Designing an antibody Fv against a Streptomyces DUF6233 protein

The surface this antibody covers on its target, a DUF6233 domain-containing protein from Streptomyces, is made mostly of loops. A methionine, two phenylalanines and a cysteine form a hydrophobic patch, accompanied by arginines, a glutamate and backbone groups available for hydrogen bonding.

Target sequence: MKTHFVVQQKRTPRSPEPAFIHLSDCTMIEGTPHPIRPDEARAALADPNIEPCRFCRPDTGLGILE

Starting Fv: VH: QVQLKESGPGLVAPSQSLSITCTVSGFSLTDYGVNWIRQPPGKGLEWLGMILSGGNTSYNSALKSRLSITKDNSKSQVFLKMNSLQTDDTARYYCARKPGDDDLDLYFDYWGQGTLVTVSA VL: DIQMTQTTSSLSASLGDRVTISCRASHDISKYLNWYQQKPDGTLKLLIYYASSLQSGVPSRFSGSGSGTDYSLTISNLEQEDVATYFCQQDYSMPLTFGGGTKLEIK

Predicted structure:
Amino acid sequence: MKTHFVVQQKRTPRSPEPAFIHLSDCTMIEGTPHPIRPDEARAALADPNIEPCRFCRPDTGLGILE
Amino acid sequence: QVQLKESGPGLVAPSQSLSITCTVSGFSLTDYGVNWIRQPPGKGLEWLGMILSGGNTSYNSALKSRLSITKDNSKSQVFLKMNSLQTDDTARYYCARKPGDDDLDLYFDYWGQGTLVTVSA
Amino acid sequence: DIQMTQTTSSLSASLGDRVTISCRASHDISKYLNWYQQKPDGTLKLLIYYASSLQSGVPSRFSGSGSGTDYSLTISNLEQEDVATYFCQQDYSMPLTFGGGTKLEIK
């Protein structure tokens, strides 16, 4: 089974779309997460408004080196 | 005005279970997470765990097998349960609020006054 | 786990002094470092979050600085009400951990 990823948008209806990427089983997930494919997650993390969760480290799961 | 208040048993015998209630006001548990922290007399602070606004929980791994955090959003109450108490579980127990947006920030912007729990035969 | 060390456990200073309280993390915590004040009656209050951001309602004589593993809290123009124990806490990773505290007394 491949690792599953979710995107979590901030709970502000009028903000720029800042978001976090998590592993699907992360305990820090809030709101309504949406499934996202690994290739989409990698592309999303190129956006400065989208941050990998530091607690579950999806960037490591995607093979992104710091 | 944001307030949190702990209510606990005061004195508990060893091997028994501790139950503490955190009653909150001035904010909704559907918007804010709550943390539990304890402080043994004359010692430092130890994070026990938290419950997020959506209900997800995280626990200090050193204590995870003995802890349960739950809440009732409609009653504005968060509950801490700790099993198998020993004398070194004697501490002041605090609840504290996590900041209320979707950020991963885990600082504690408002604290309850704390409640002393003494574990003694 | 990330260990937080406050080497100075107690400190005595005079009214009007500037004091600096140090906190060291065992790992780089990227400024995810917060400061709390605990009054003698046990009440706790957030002072600083994210290393240097001042919490609303906290006097500007409190300031925070640092990066990487080394952080400090500075209290300028010390007042009697600053008699307290000061704790650092990291929120970089779980479990959340605190320093051992620095008790400040006024001569």

Binder residues carry the prefix HC (heavy chain) or LC (light chain), and residues without a prefix belong to the target. Numbering is sequential along each chain and follows no antibody scheme. All structures and binding changes here come from a structure prediction model's assessment of each variant's interface, and none is measured.

In the starting design, HC M50, HC L52, HC L104, HC L106 and LC M94 together cover the patch of F20, M28, C53 and F55. CDR-H2 hydrogen bonds to T27, I29 and E30, while HC D31 and HC S53 reach R11. The light chain holds R54 through a salt bridge from LC D91 and packing by LC Y32 and LC Y92. Each candidate is compared with the reference, the best design so far, which is initially this Fv.

1. HC D103R leaves predicted binding essentially unchanged. This CDR-H3 aspartate only grazes K10 and F20, and the arginine only grazes F20. Elsewhere, HC S53 loses its hydrogen bond to R11 and HC L104 its packing against F55. Reversing the charge at this loosely engaged position brings no net gain here, so the starting design remains the reference.

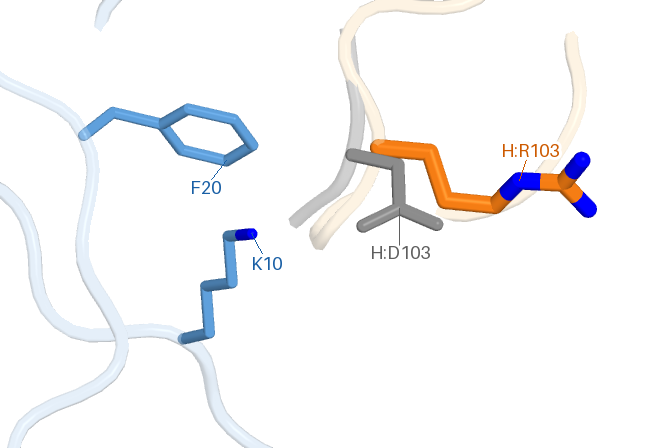
HC D103R beside K10 and F20, with the old side chain in gray, the new one in orange and target residues in blue. In every panel, a dashed line is a polar contact in that particular model; some don't hold up in repeat predictions, and the text doesn't count them.

2. LC Y92F is computed to be neutral. Removing the hydroxyl from this CDR-L3 residue costs a hydrogen bond to R57, but the packing and backbone hydrogen bond with R54 survive. The bond to R57 therefore seems to contribute little, and the substitution is not kept.

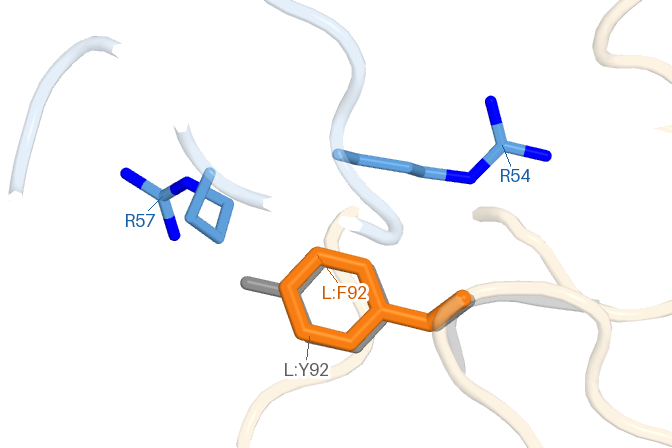
LC Y92F with target residues R54 and R57.

3. With HC D102Y, predicted binding is improved. The aspartate in CDR-H3 hardly reaches F20, whereas the tyrosine lies against R11, E30 and G31 and makes a backbone hydrogen bond with Q8. HC N56 also gains a bond to the T27 backbone, while HC S53 loses its bond to R11. A plausible explanation is that the broad ring buries target surface that a short carboxylate leaves uncovered. This candidate becomes the reference.

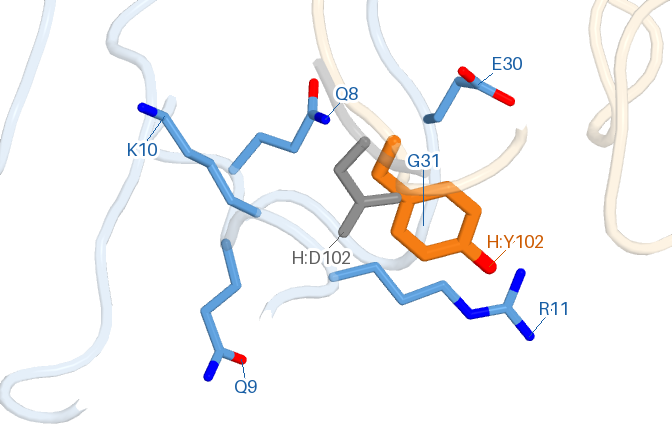
HC D102Y among target residues Q8, R11, E30 and G31.

4. HC Y102W makes no appreciable difference to predicted binding. Tryptophan reproduces the backbone hydrogen bond with Q8 and the packing against R11, E30 and G31. The site appears to accept either aromatic ring, with no need for the hydroxyl and no reward for extra bulk. The reference keeps its tyrosine.

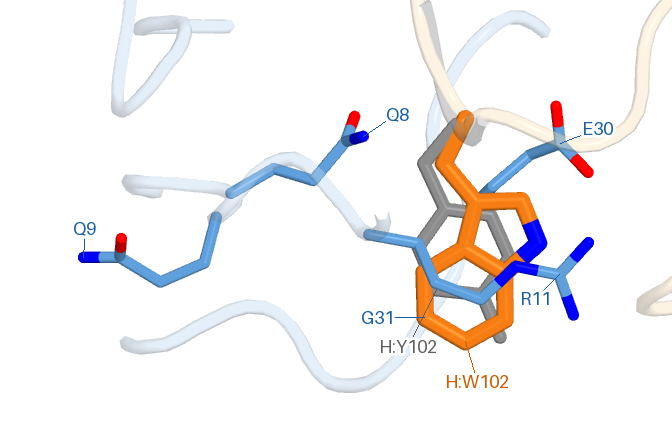
HC Y102W among target residues Q8, R11, E30 and G31.

5. HC Y102S/L104Y with LC Y32F/M94I is computed to be strongly unfavorable. The model cannot place this candidate reliably, so only the old contacts can guide interpretation. Serine removes the ring that covers R11, E30 and G31, and tyrosine may be too large where HC L104 fits against F20, M28 and C53. The light chain substitutions alter residues that lie against R54, M28 and F55. No single change can be blamed, and all are discarded.

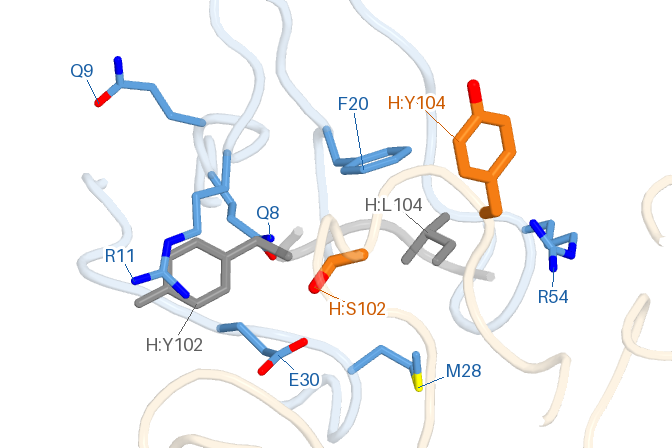
HC Y102S/L104Y laid onto the earlier design's pose, with target residues including R11, F20, M28, E30 and R54.

6. Predicted binding is reduced by HC N56I. In the reference, this CDR-H2 asparagine rests against T27 and hydrogen bonds to the backbone of T27 and I29. Isoleucine keeps the packing, but its side chain cannot form hydrogen bonds. The loss probably arises because the target's backbone groups are left without a polar partner, and the asparagine stays.

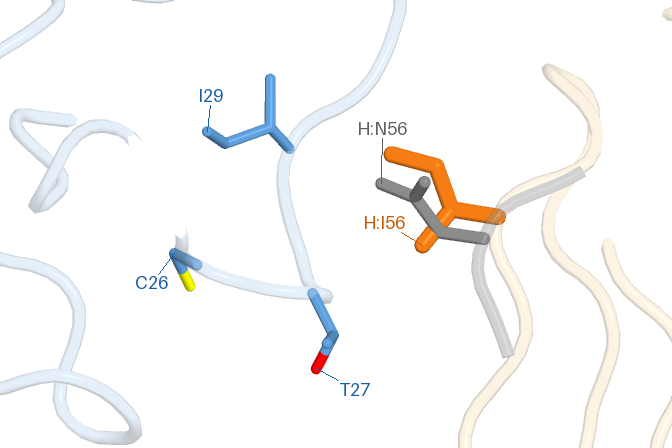
HC N56I next to target residues C26, T27 and I29.

7. HC L52Q/S58T/L104Y with LC D91E greatly reduces predicted binding. No dependable complex emerges, so the new contacts are unknown. In the reference, both leucines cover M28, HC S58 hydrogen bonds to T27, and LC D91 pairs with R54. Added polarity or bulk could disturb any of these fits. HC L104Y also occurs in candidate 5, which makes it suspect, although neither candidate isolates it. The reference stands.

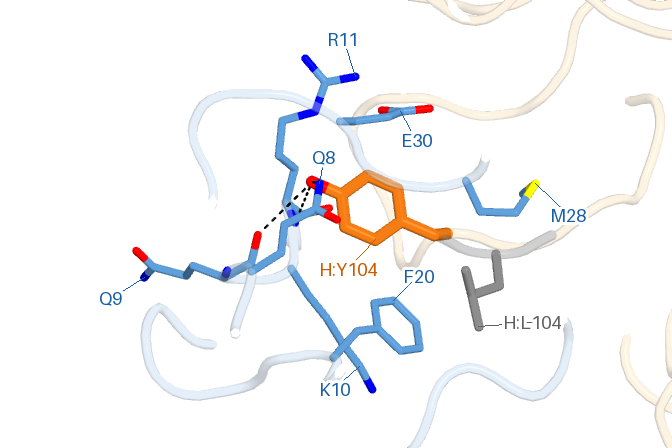
HC L104Y with target residues including Q8, R11, F20, M28 and E30.

8. HC D103R, now made alongside HC Y102, is computed to be favorable. Its own contacts remain marginal, shifting from F20 and E30 to E17 and M28. HC D101 gains packing against R11, while HC N56 loses its bond to the T27 backbone and LC Y92 loses its packing and backbone bond with R54. A positive charge may suit the neighborhood of E17 and E30, but the contacts do not clearly explain the gain. Since the same substitution is neutral in candidate 1, its benefit appears to depend on the adjacent tyrosine. This candidate becomes the reference.

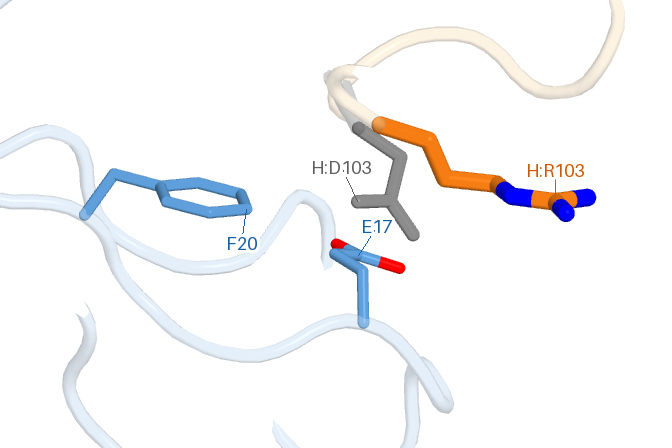
HC D103R with target residues E17 and F20.

9. After HC Y107W, predicted binding is unchanged. Neither aromatic residue makes a lasting contact with the target from this CDR-H3 position, which probably explains why ring size matters so little. The reference is retained.

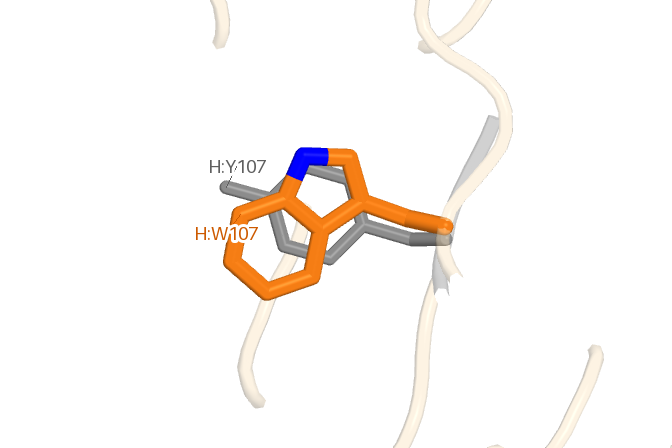
HC Y107W, with no target residue close enough to be drawn.

10. LC Y92G is computed to be neutral. In the current reference the tyrosine merely brushes R54, F55 and R57, and glycine keeps faint contact with the first two. Deleting a whole ring without penalty suggests that this side chain carries little of the interface at this stage. The candidate is not adopted.

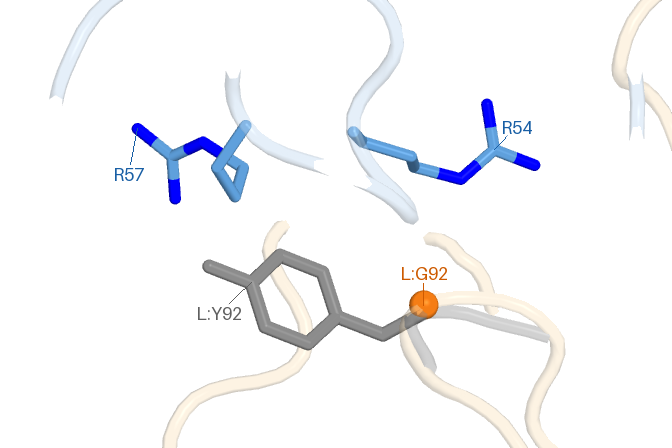
LC Y92G with target residues R54 and R57.

11. HC D31Y/Y107W with LC Y92G/S93M improves predicted binding. In CDR-H1, HC D31 has a salt bridge with R11 in the reference, and tyrosine replaces it with a hydrogen bond and packing. HC W107 has no stable target contact, and LC G92 and LC M93 only skim the surface near F55. Elsewhere, LC M94 stops packing against M28, and HC D101 comes near the like-charged E17. Aromatic rings pack well against arginine, so HC D31Y is a plausible contributor, especially as HC Y107W and LC Y92G are each neutral alone. Its effect cannot be separated from LC S93M or from the combination, however. All four substitutions enter the reference.

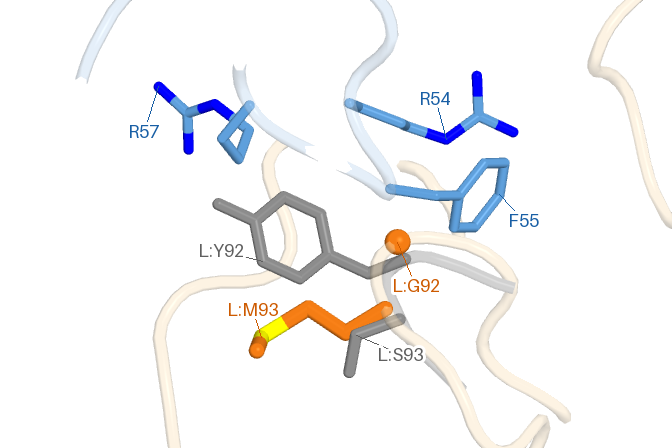
LC Y92G/S93M near target residues R54, F55 and R57.

12. HC D101L is computed to be unfavorable. This CDR-H3 aspartate forms a salt bridge with R11 and rests against P16, although it lies close to E17. Leucine removes the possible repulsion but offers only packing against R11. HC Y102 gains contact with Q9, while HC Y31 loses its packing with R11, and HC S53 and HC G54 lose their backbone bonds to E30. The aspartate seems to be worth its acidic neighbor, perhaps because it holds R11 in place. It is retained.

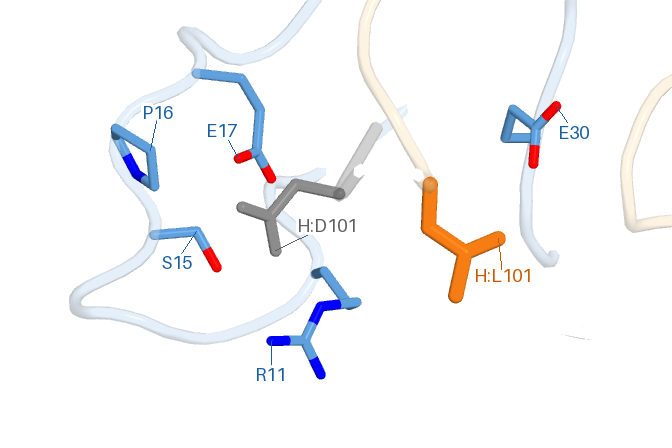
HC D101L with target residues R11, S15, P16, E17 and E30.

13. Predicted binding is sharply reduced with HC N56Q/R103P/D105L/L106Y. The modelled placement is too uncertain to read new contacts from it. Glutamine may overshoot the bond from HC N56 to the I29 backbone, and tyrosine may crowd M28 and F55 where HC L106 sits. HC R103 and HC D105 have little direct contact, but proline or a lost charge could reshape CDR-H3. These possibilities cannot be told apart, and nothing is carried forward.

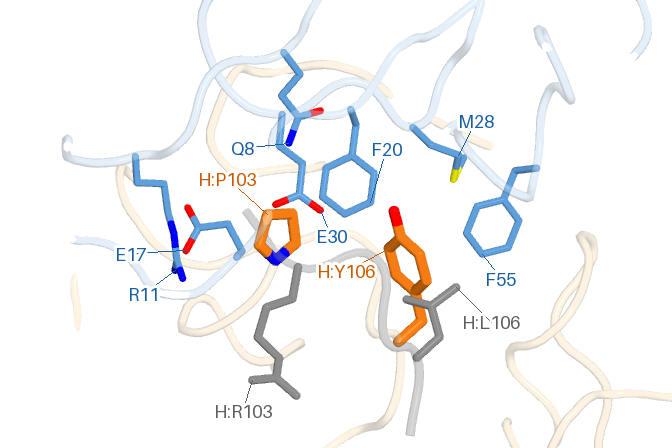
HC R103P/L106Y with target residues including E17, F20, M28 and F55.

14. HC T57H/S58G/D101N/L106I reduces predicted binding. Glycine gives up the hydrogen bond from HC S58 to T27. HC N101 lacks the salt bridge and stays only loosely near R11, S15, P16 and E17. By contrast, HC I106 still covers M28 and F55, and HC H57 is as peripheral as the threonine. The lost polar interactions are the likeliest cause, consistent with candidate 12, though neither is isolated here. The reference does not change.

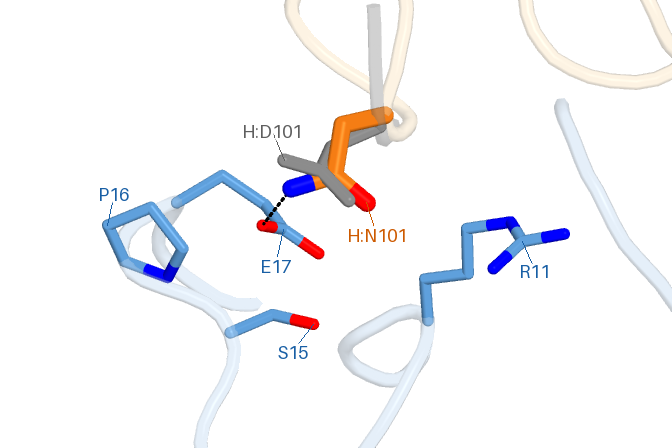
HC D101N beside target residues R11, S15, P16 and E17.

15. HC G54V/T57S/R103Y with LC G92S is computed to be highly unfavorable. Valine packs against E30 in place of the glycine's backbone hydrogen bond, and HC S53 also loses its backbone bond to E30. HC Y103 settles against Q8, F20 and E30, while HC Y102 loses its bond to Q8. Both new serines make only glancing contacts, and HC D101 is no longer close to E17. The added packing apparently fails to make up for the lost hydrogen bonds or the lost arginine, though individual effects are unresolved. The candidate is set aside.

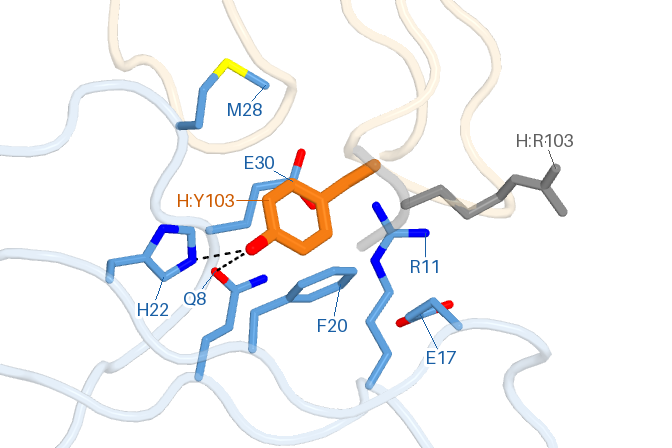
HC R103Y with target residues including Q8, E17, F20 and E30.

The best design overall is candidate 11, which carries HC D31Y/D102Y/D103R/Y107W and LC Y92G/S93M. Its predicted binding is greatly improved over the start, and its interface is modelled with confidence.

Final Fv: VH: QVQLKESGPGLVAPSQSLSITCTVSGFSLTYYGVNWIRQPPGKGLEWLGMILSGGNTSYNSALKSRLSITKDNSKSQVFLKMNSLQTDDTARYYCARKPGDYRLDLWFDYWGQGTLVTVSA VL: DIQMTQTTSSLSASLGDRVTISCRASHDISKYLNWYQQKPDGTLKLLIYYASSLQSGVPSRFSGSGSGTDYSLTISNLEQEDVATYFCQQDGMMPLTFGGGTKLEIK

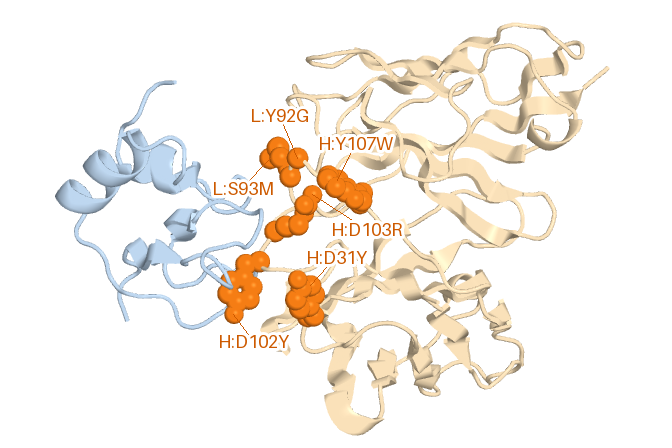
The whole final complex, with the target in pale blue, the binder in pale orange and side chains that differ from the start as orange spheres.

The predictions favor a binder that covers the hydrophobic patch and also engages the surface around R11. The clearest preference is for an aromatic residue, tyrosine or tryptophan, at HC 102, against R11, E30 and G31. With tyrosine there, arginine is favored over aspartate at HC 103. Aspartate at HC 101 supplies a salt bridge to R11, and tyrosine at HC 31 may add useful packing. Along the T27 to E30 loop, the favored pattern is hydrogen bonding, through asparagine at HC 56 and, less certainly, the small residues HC S53, HC G54 and HC S58.

The favored designs also keep aliphatic side chains at HC 50, HC 52, HC 104, HC 106 and LC 94 over the patch, with LC D91 and LC Y32 holding R54, although none of these is tested alone. HC 107 and LC 92 tolerate the substitutions made singly. The predictions argue against trading the polar contacts of HC 56 or HC 101 for hydrophobic ones. More tentatively, they argue against tyrosine at HC 104 or HC 106, and against a branched side chain at HC 54, where the backbone binds E30.